# Side-chain replacements in a nanobody against a bacterial DUF1902 protein

A lysine stood out in the binding site of the target, a bacterial DUF1902 domain-containing protein: it placed a positive charge one helical turn from a hydrophobic stretch of valine and leucines. The structures and binding outcomes described here were all computed, and none was measured.

Target sequence: MAYTVQATWDEEAKVWVAESEDVPGLATEAESPEALLNKLRVLVPELLELNGCLPSNEKSVEVVIRYQREERATVPLAA

Starting nanobody: EVKLVESGGGLVQPGGSLRLSCAASGFTGRILLMAWYRQTPGKQRDLVADILSNGETYYGDSVKGRFTISRDNTKNTVYLQMNSLKPEDTAVYYCTAEYVQGRGSPRVAESWGQGTQVTVSS

Backbone model:
Amino acid sequence: MAYTVQATWDEEAKVWVAESEDVPGLATEAESPEALLNKLRVLVPELLELNGCLPSNEKSVEVVIRYQREERATVPLAA
Amino acid sequence: EVKLVESGGGLVQPGGSLRLSCAASGFTGRILLMAWYRQTPGKQRDLVADILSNGETYYGDSVKGRFTISRDNTKNTVYLQMNSLKPEDTAVYYCTAEYVQGRGSPRVAESWGQGTQVTVSS
Repeated sequence: MAYTVQATWDEEAKVWVAESEDVPGLATEAESPEALLNKLRVLVPELLELNGCLPSNEKSVEVVIRYQREERATVPLAA
Repeated sequence: EVKLVESGGGLVQPGGSLRLSCAASGFTGRILLMAWYRQTPGKQRDLVADILSNGETYYGDSVKGRFTISRDNTKNTVYLQMNSLKPEDTAVYYCTAEYVQGRGSPRVAESWGQGTQVTVSS
């Protein structure tokens, strides 16, 4: 069973903003994918437990983090 | 209401050391992460270091190897040992905590301290 977290790059704040439909109440941010994963290791179990969503008889859960970043650029055309 | 109080800031010469402390009070649940951020005027806040409830730590690239974050769980206190200080480390340092609150709809919440000034100047 996998829990999907969407991480969107906020260019102005220079952080990944994370949220999830699978982990109720998840709202956090981190400067890098490594930092985000470290946060999720403590946040996901706590949120699942407090929301009564912990899977029965499971010793671990899989978290899938999907990163999205949009960049806009103007490309000059040759005359 | 979680309240964070920073202390230990001050003026120090380049190459010197300081130790910052942040005491959390008013906590009614588990603090899942505590962190130090810093901000210079006109710039966004930068993550300096954090420590998770499982003991894992993270450091920003500019401080890795010079700063150490640690936590005293018996006092709900986090520390930042700052060695080999540089003028670039001059900033207001803020302590933060992330925790889960909300009885019927638990959600992540974040609290910030008022900040402590660190000045590195010859």

Residues were numbered sequentially along each chain, not by an antibody scheme. In the starting model, that lysine, Lys39, formed a salt bridge with binder Glu98 and lay against Leu33 of CDR1. CDR2 faced the target helix from Ala35 to Val42, while CDR3 covered target Leu43, Leu47 and Leu50 and reached the loop at Gly25. Every replacement was made in the binder, and each mutant was compared with the current lead, the best design up to that point.

## 1. Asn54 to Phe

Changing Asn54 to Phe in CDR2 gave a poorer predicted binder, which was set aside. The asparagine had rested against target Val42. Although an aromatic ring can suit a valine neighbor, the mutant could not be placed reliably on the target, perhaps because the ring was too bulky.

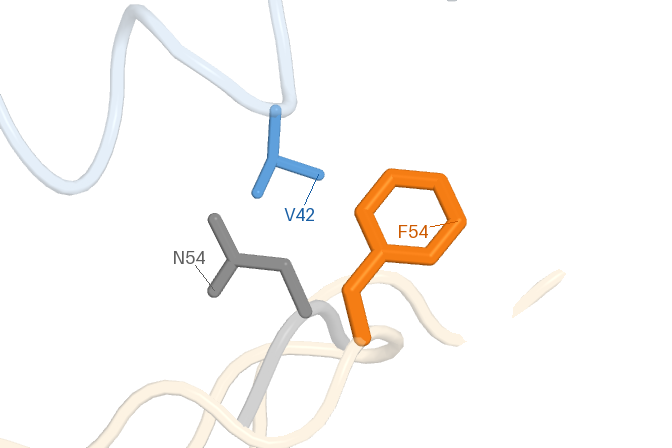
Asn54 to Phe beside target Val42, with the old side chain in gray, the new one in orange and the target in blue. Dashes in these pictures mark polar contacts in a single prediction; some don't hold up in repeat predictions, and the text doesn't count them.

## 2. Val100 to Gly

Val100 to Gly, in CDR3, was predicted to weaken binding and was not kept. The valine had nestled among target Glu46, Leu47 and Leu50, and without it the binding geometry was uncertain. Removing the side chain probably uncovered these leucines and loosened the loop.

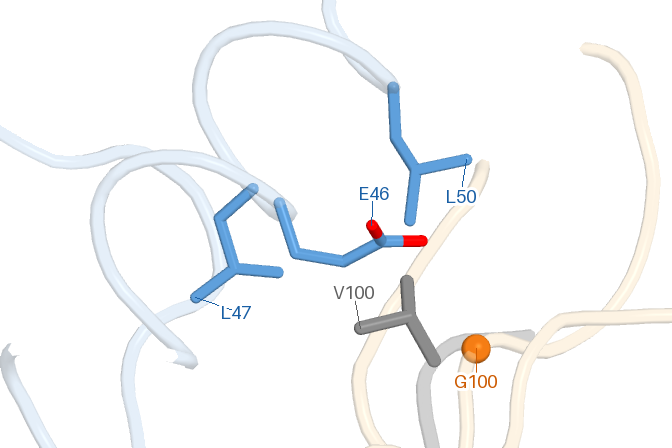
Val100 to Gly, with target Glu46, Leu47 and Leu50.

## 3. Arg107 to Asn

The CDR3 replacement Arg107 to Asn ranked lower, so the starting design remained the current lead. Arginine had lain against target Gly25, whose backbone was hydrogen-bonded to that of binder Val108. No dependable complex emerged with asparagine, which may have been too short to support this edge of the interface.

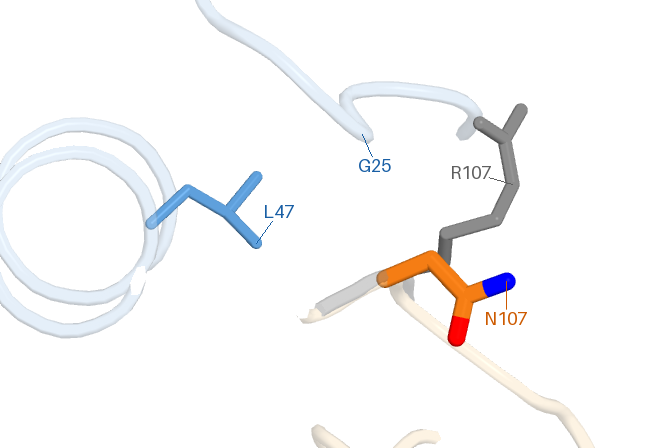
Arg107 to Asn near target Gly25 and Leu47.

## 4. Gly29 to Ser

Gly29 to Ser, in CDR1, was predicted to be harmless but offered no advantage and was not adopted. Neither residue made a persistent contact with the target, consistent with a position that contributed little directly.

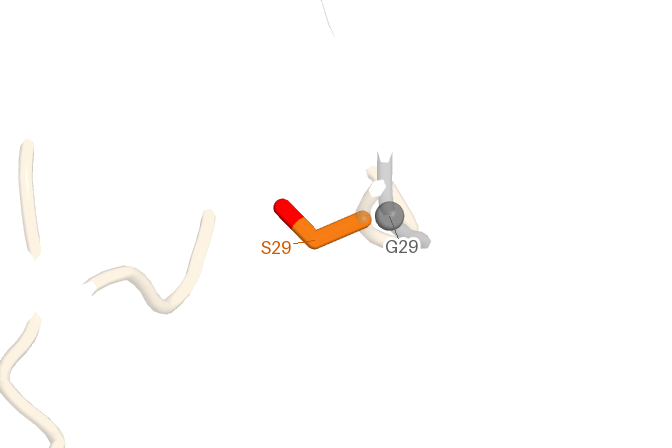
Gly29 to Ser, with no target residue close enough to draw.

## 5. Asn54 to Gly

Asn54 to Gly was predicted to be harmful and was discarded. It removed the side chain that had touched target Val42, and the nanobody's placement became doubtful. Since both phenylalanine and glycine ranked lower, asparagine may have offered a size or backbone preference that suited this part of CDR2.

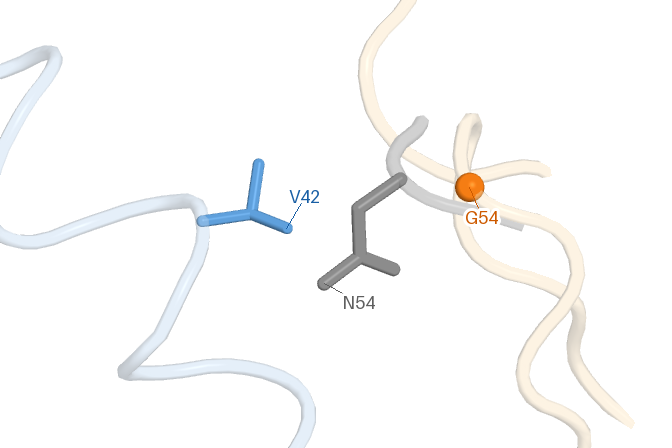
Asn54 to Gly next to target Val42.

## 6. Leu33 to Gln

With Leu33 to Gln in CDR1, the design ranked lower and the current lead stood. Leucine had leaned on target Lys39, whereas the mutant yielded no trustworthy arrangement. Lysine carries its charge on a long hydrocarbon stem, for which a polar amide was plausibly a poorer partner.

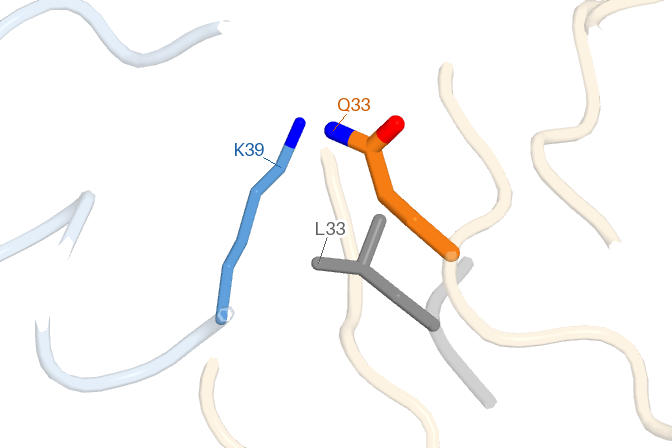
Leu33 to Gln alongside target Lys39.

## 7. Arg107 to Thr

Arg107 to Thr produced a poorer predicted binder and was dropped. Arginine's contact with target Gly25 gave way to a model too uncertain to interpret. Together with the asparagine mutant, this suggested that short polar side chains served the position badly.

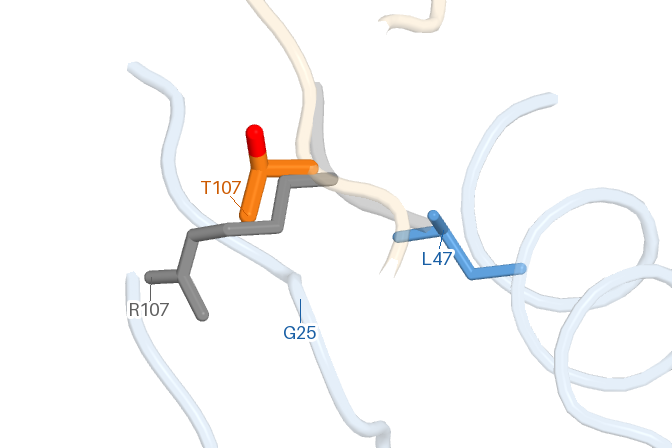
Arg107 to Thr, with target Gly25 and Leu47.

## 8. Pro106 to Leu

Changing Pro106 to Leu in CDR3 was predicted to weaken binding, so proline stayed. Its ring had sat against target Leu50 and Asn51, and the mutant found no well-defined position. As leucine is also hydrophobic, the loss may have reflected proline's compact shape or its restraint of the backbone.

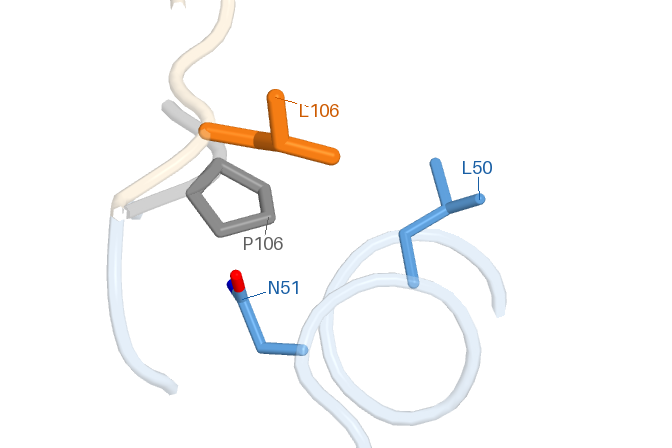
Pro106 to Leu beside target Leu50 and Asn51.

## 9. Ser53 to Ile

Ser53 to Ile, in CDR2, ranked far higher and became the current lead. Serine had only grazed target Val42; isoleucine settled against it, while binder Asn54 gave up its own contact with that valine. A branched hydrocarbon probably buried this nonpolar spot better than either polar residue had.

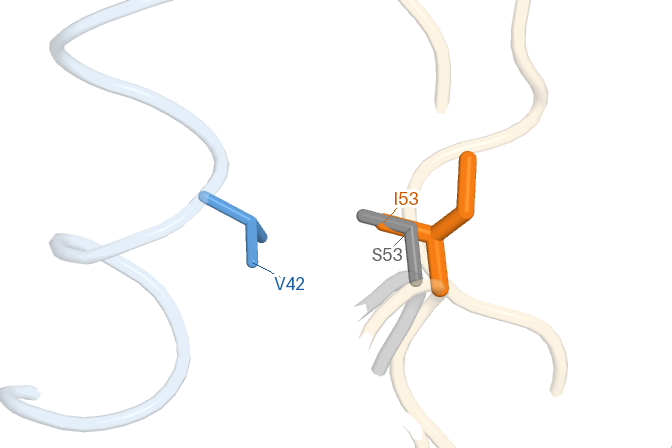
Ser53 to Ile, with target Val42.

## 10. Gln101 to Ala

Gln101 to Ala, in CDR3, was predicted to be helpful and joined Ile53 in the current lead. Neither glutamine nor alanine engaged the target consistently, but the backbone of binder Pro106 gained a hydrogen bond to target Asn51. The benefit was therefore probably indirect, perhaps through the shape of the loop.

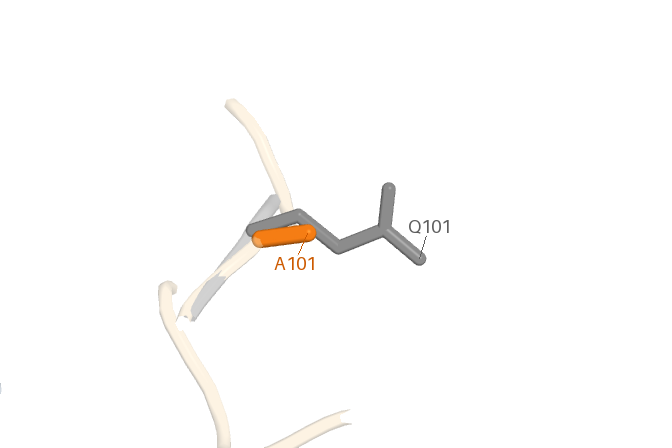
Gln101 to Ala, with no target residue near enough to be shown.

## 11. Ser105 to Val and Arg107 to His

The paired CDR3 replacements Ser105 to Val and Arg107 to His ranked far lower, and neither was retained. Serine had brushed target Asn51 and arginine had met target Gly25, but the double mutant could not be positioned with any certainty. Earlier losses at position 107 made histidine a suspect, although the two effects could not be separated.

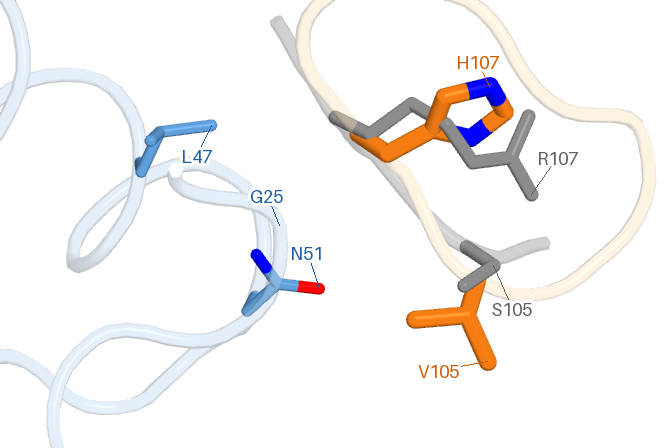
Ser105 to Val and Arg107 to His, with target Gly25, Leu47 and Asn51.

## 12. Leu33 to Ile and Leu52 to Asn

Leu33 to Ile in CDR1, combined with Leu52 to Asn in CDR2, gave a far better predicted binder, and both entered the current lead. Where Leu33 had contacted target Lys39, isoleucine also reached Val42 and Leu43. Binder Leu52 had rested on target Asn38 and Val42; asparagine kept the valine contact and hydrogen-bonded to the Asn38 backbone.

Elsewhere, the backbone of binder Thr57 gained a hydrogen bond to target Asn38, and binder Tyr58 and Glu98 fitted against target Ser32 and Lys39, respectively. The hydrogen bond from binder Pro106 to target Asn51 disappeared. Broader hydrophobic contact and new polar anchoring may both have helped, but neither replacement was tested alone.

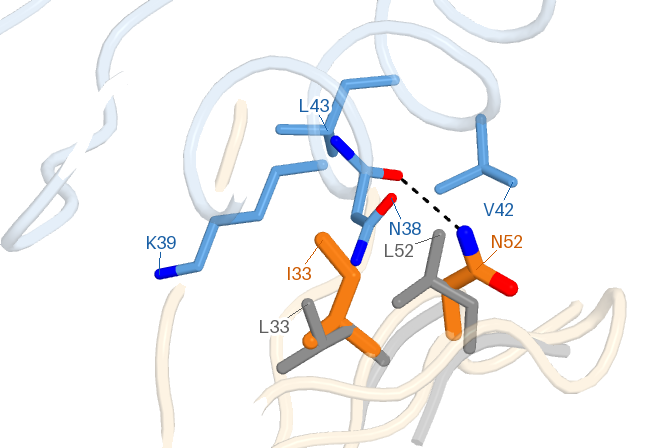
Leu33 to Ile and Leu52 to Asn, with target Asn38, Lys39, Val42 and Leu43.

## 13. Val100 to Ile

Val100 to Ile left the ranking essentially unchanged and was not carried forward. Isoleucine met target Glu46, Leu47 and Leu50 just as valine had, while binder Val108 lost touch with Leu47. Set beside the glycine mutant, this suggested that hydrophobic filling mattered here and that valine already supplied enough.

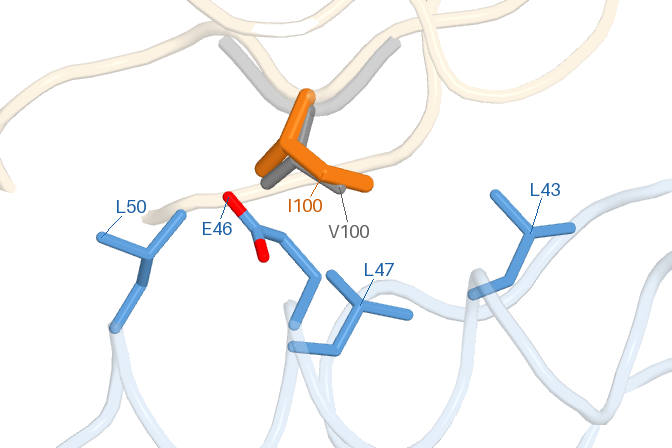
Val100 to Ile among target Leu43, Glu46, Leu47 and Leu50.

## 14. Arg107 to Tyr

Arg107 to Tyr was predicted to be harmless, with no gain to displace the current lead. Arginine had lain against target Gly25, whereas tyrosine only skimmed Gly25 and Leu47, and binder Tyr58 lost its hydrogen bond to target Ser32. These contacts did not explain the tolerance. A large side chain may have substituted better than asparagine or threonine, or the interface may by then have become more forgiving.

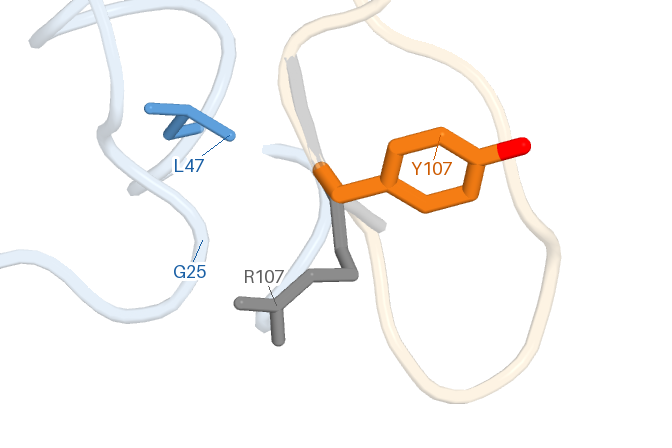
Arg107 to Tyr near target Gly25 and Leu47.

## 15. Glu56 to Asp and Val100 to Ile

Together, Glu56 to Asp in CDR2 and Val100 to Ile in CDR3 ranked about level with the current lead, which was kept. The shorter acid preserved the salt bridge to target Arg41 and added contact with target Asn38. Isoleucine again kept valine's partners, and binder Val108 again parted from target Leu47. Both replacements conserved side-chain chemistry, which may account for the even result.

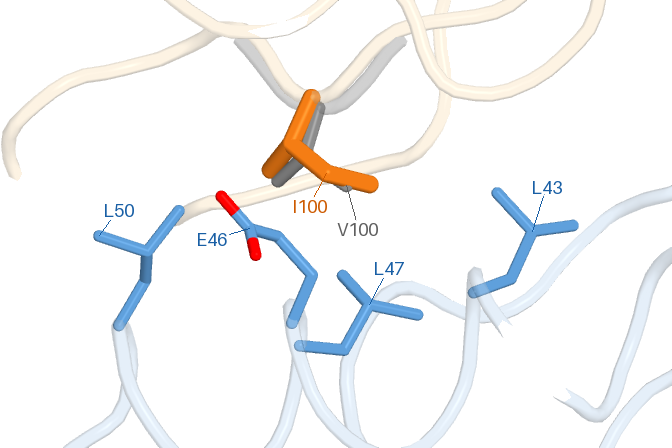
The Val100 to Ile replacement of this pair, with target Leu43, Glu46, Leu47 and Leu50.

## 16. Glu56 to Asp

On its own, Glu56 to Asp made no appreciable difference to predicted binding, and glutamate was retained. Aspartate touched target Asn38, but this time lacked glutamate's salt bridge to target Arg41. Either that bridge contributed little or the new contact may have offset its loss.

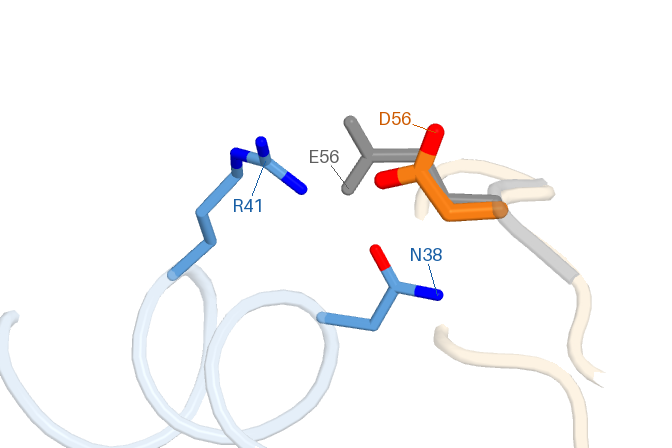
Glu56 to Asp beside target Asn38 and Arg41.

## The final design and what the target favored

Mutant 12 was the best design overall and ranked far higher than the start, with a confidently modelled interface. It carried Leu33 to Ile, Leu52 to Asn, Ser53 to Ile and Gln101 to Ala.

Final nanobody: EVKLVESGGGLVQPGGSLRLSCAASGFTGRILIMAWYRQTPGKQRDLVADININGETYYGDSVKGRFTISRDNTKNTVYLQMNSLKPEDTAVYYCTAEYVAGRGSPRVAESWGQGTQVTVSS

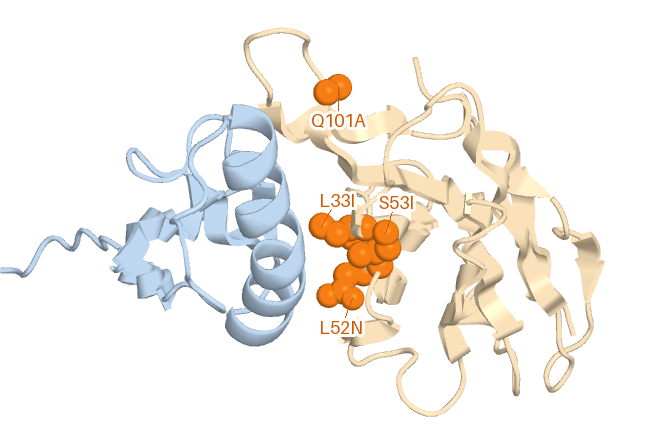
The whole final complex, with the target in pale blue, the binder in pale orange and the side chains that differ from the start as orange spheres.

The predictions favored branched hydrophobic side chains along the target helix: binder Ile53 on Val42, Ile33 across Lys39, Val42 and Leu43, and valine or isoleucine at position 100 against Leu47 and Leu50. Polar anchors flanked this core, with binder Asn52 and Thr57 bonded to target Asn38, binder Tyr58 to target Glu31 and Ser32, binder Glu98 to target Thr28 and Lys39, and the binder Val108 backbone to target Gly25. Ile33 and Asn52 were supported only as a pair, and the other anchors were never varied. Binder position 56 accepted either acid, and alanine was preferred to glutamine at 101 despite making no steady contact.

The predictions disfavored glycine at binder position 100, glutamine at 33, phenylalanine or glycine at 54, leucine in place of Pro106, short polar residues at 107, and Val105 combined with His107. Overall, they favored close-fitting hydrophobic cover of the helix, bordered by hydrogen bonds, with the residues that probably shaped the loops left intact.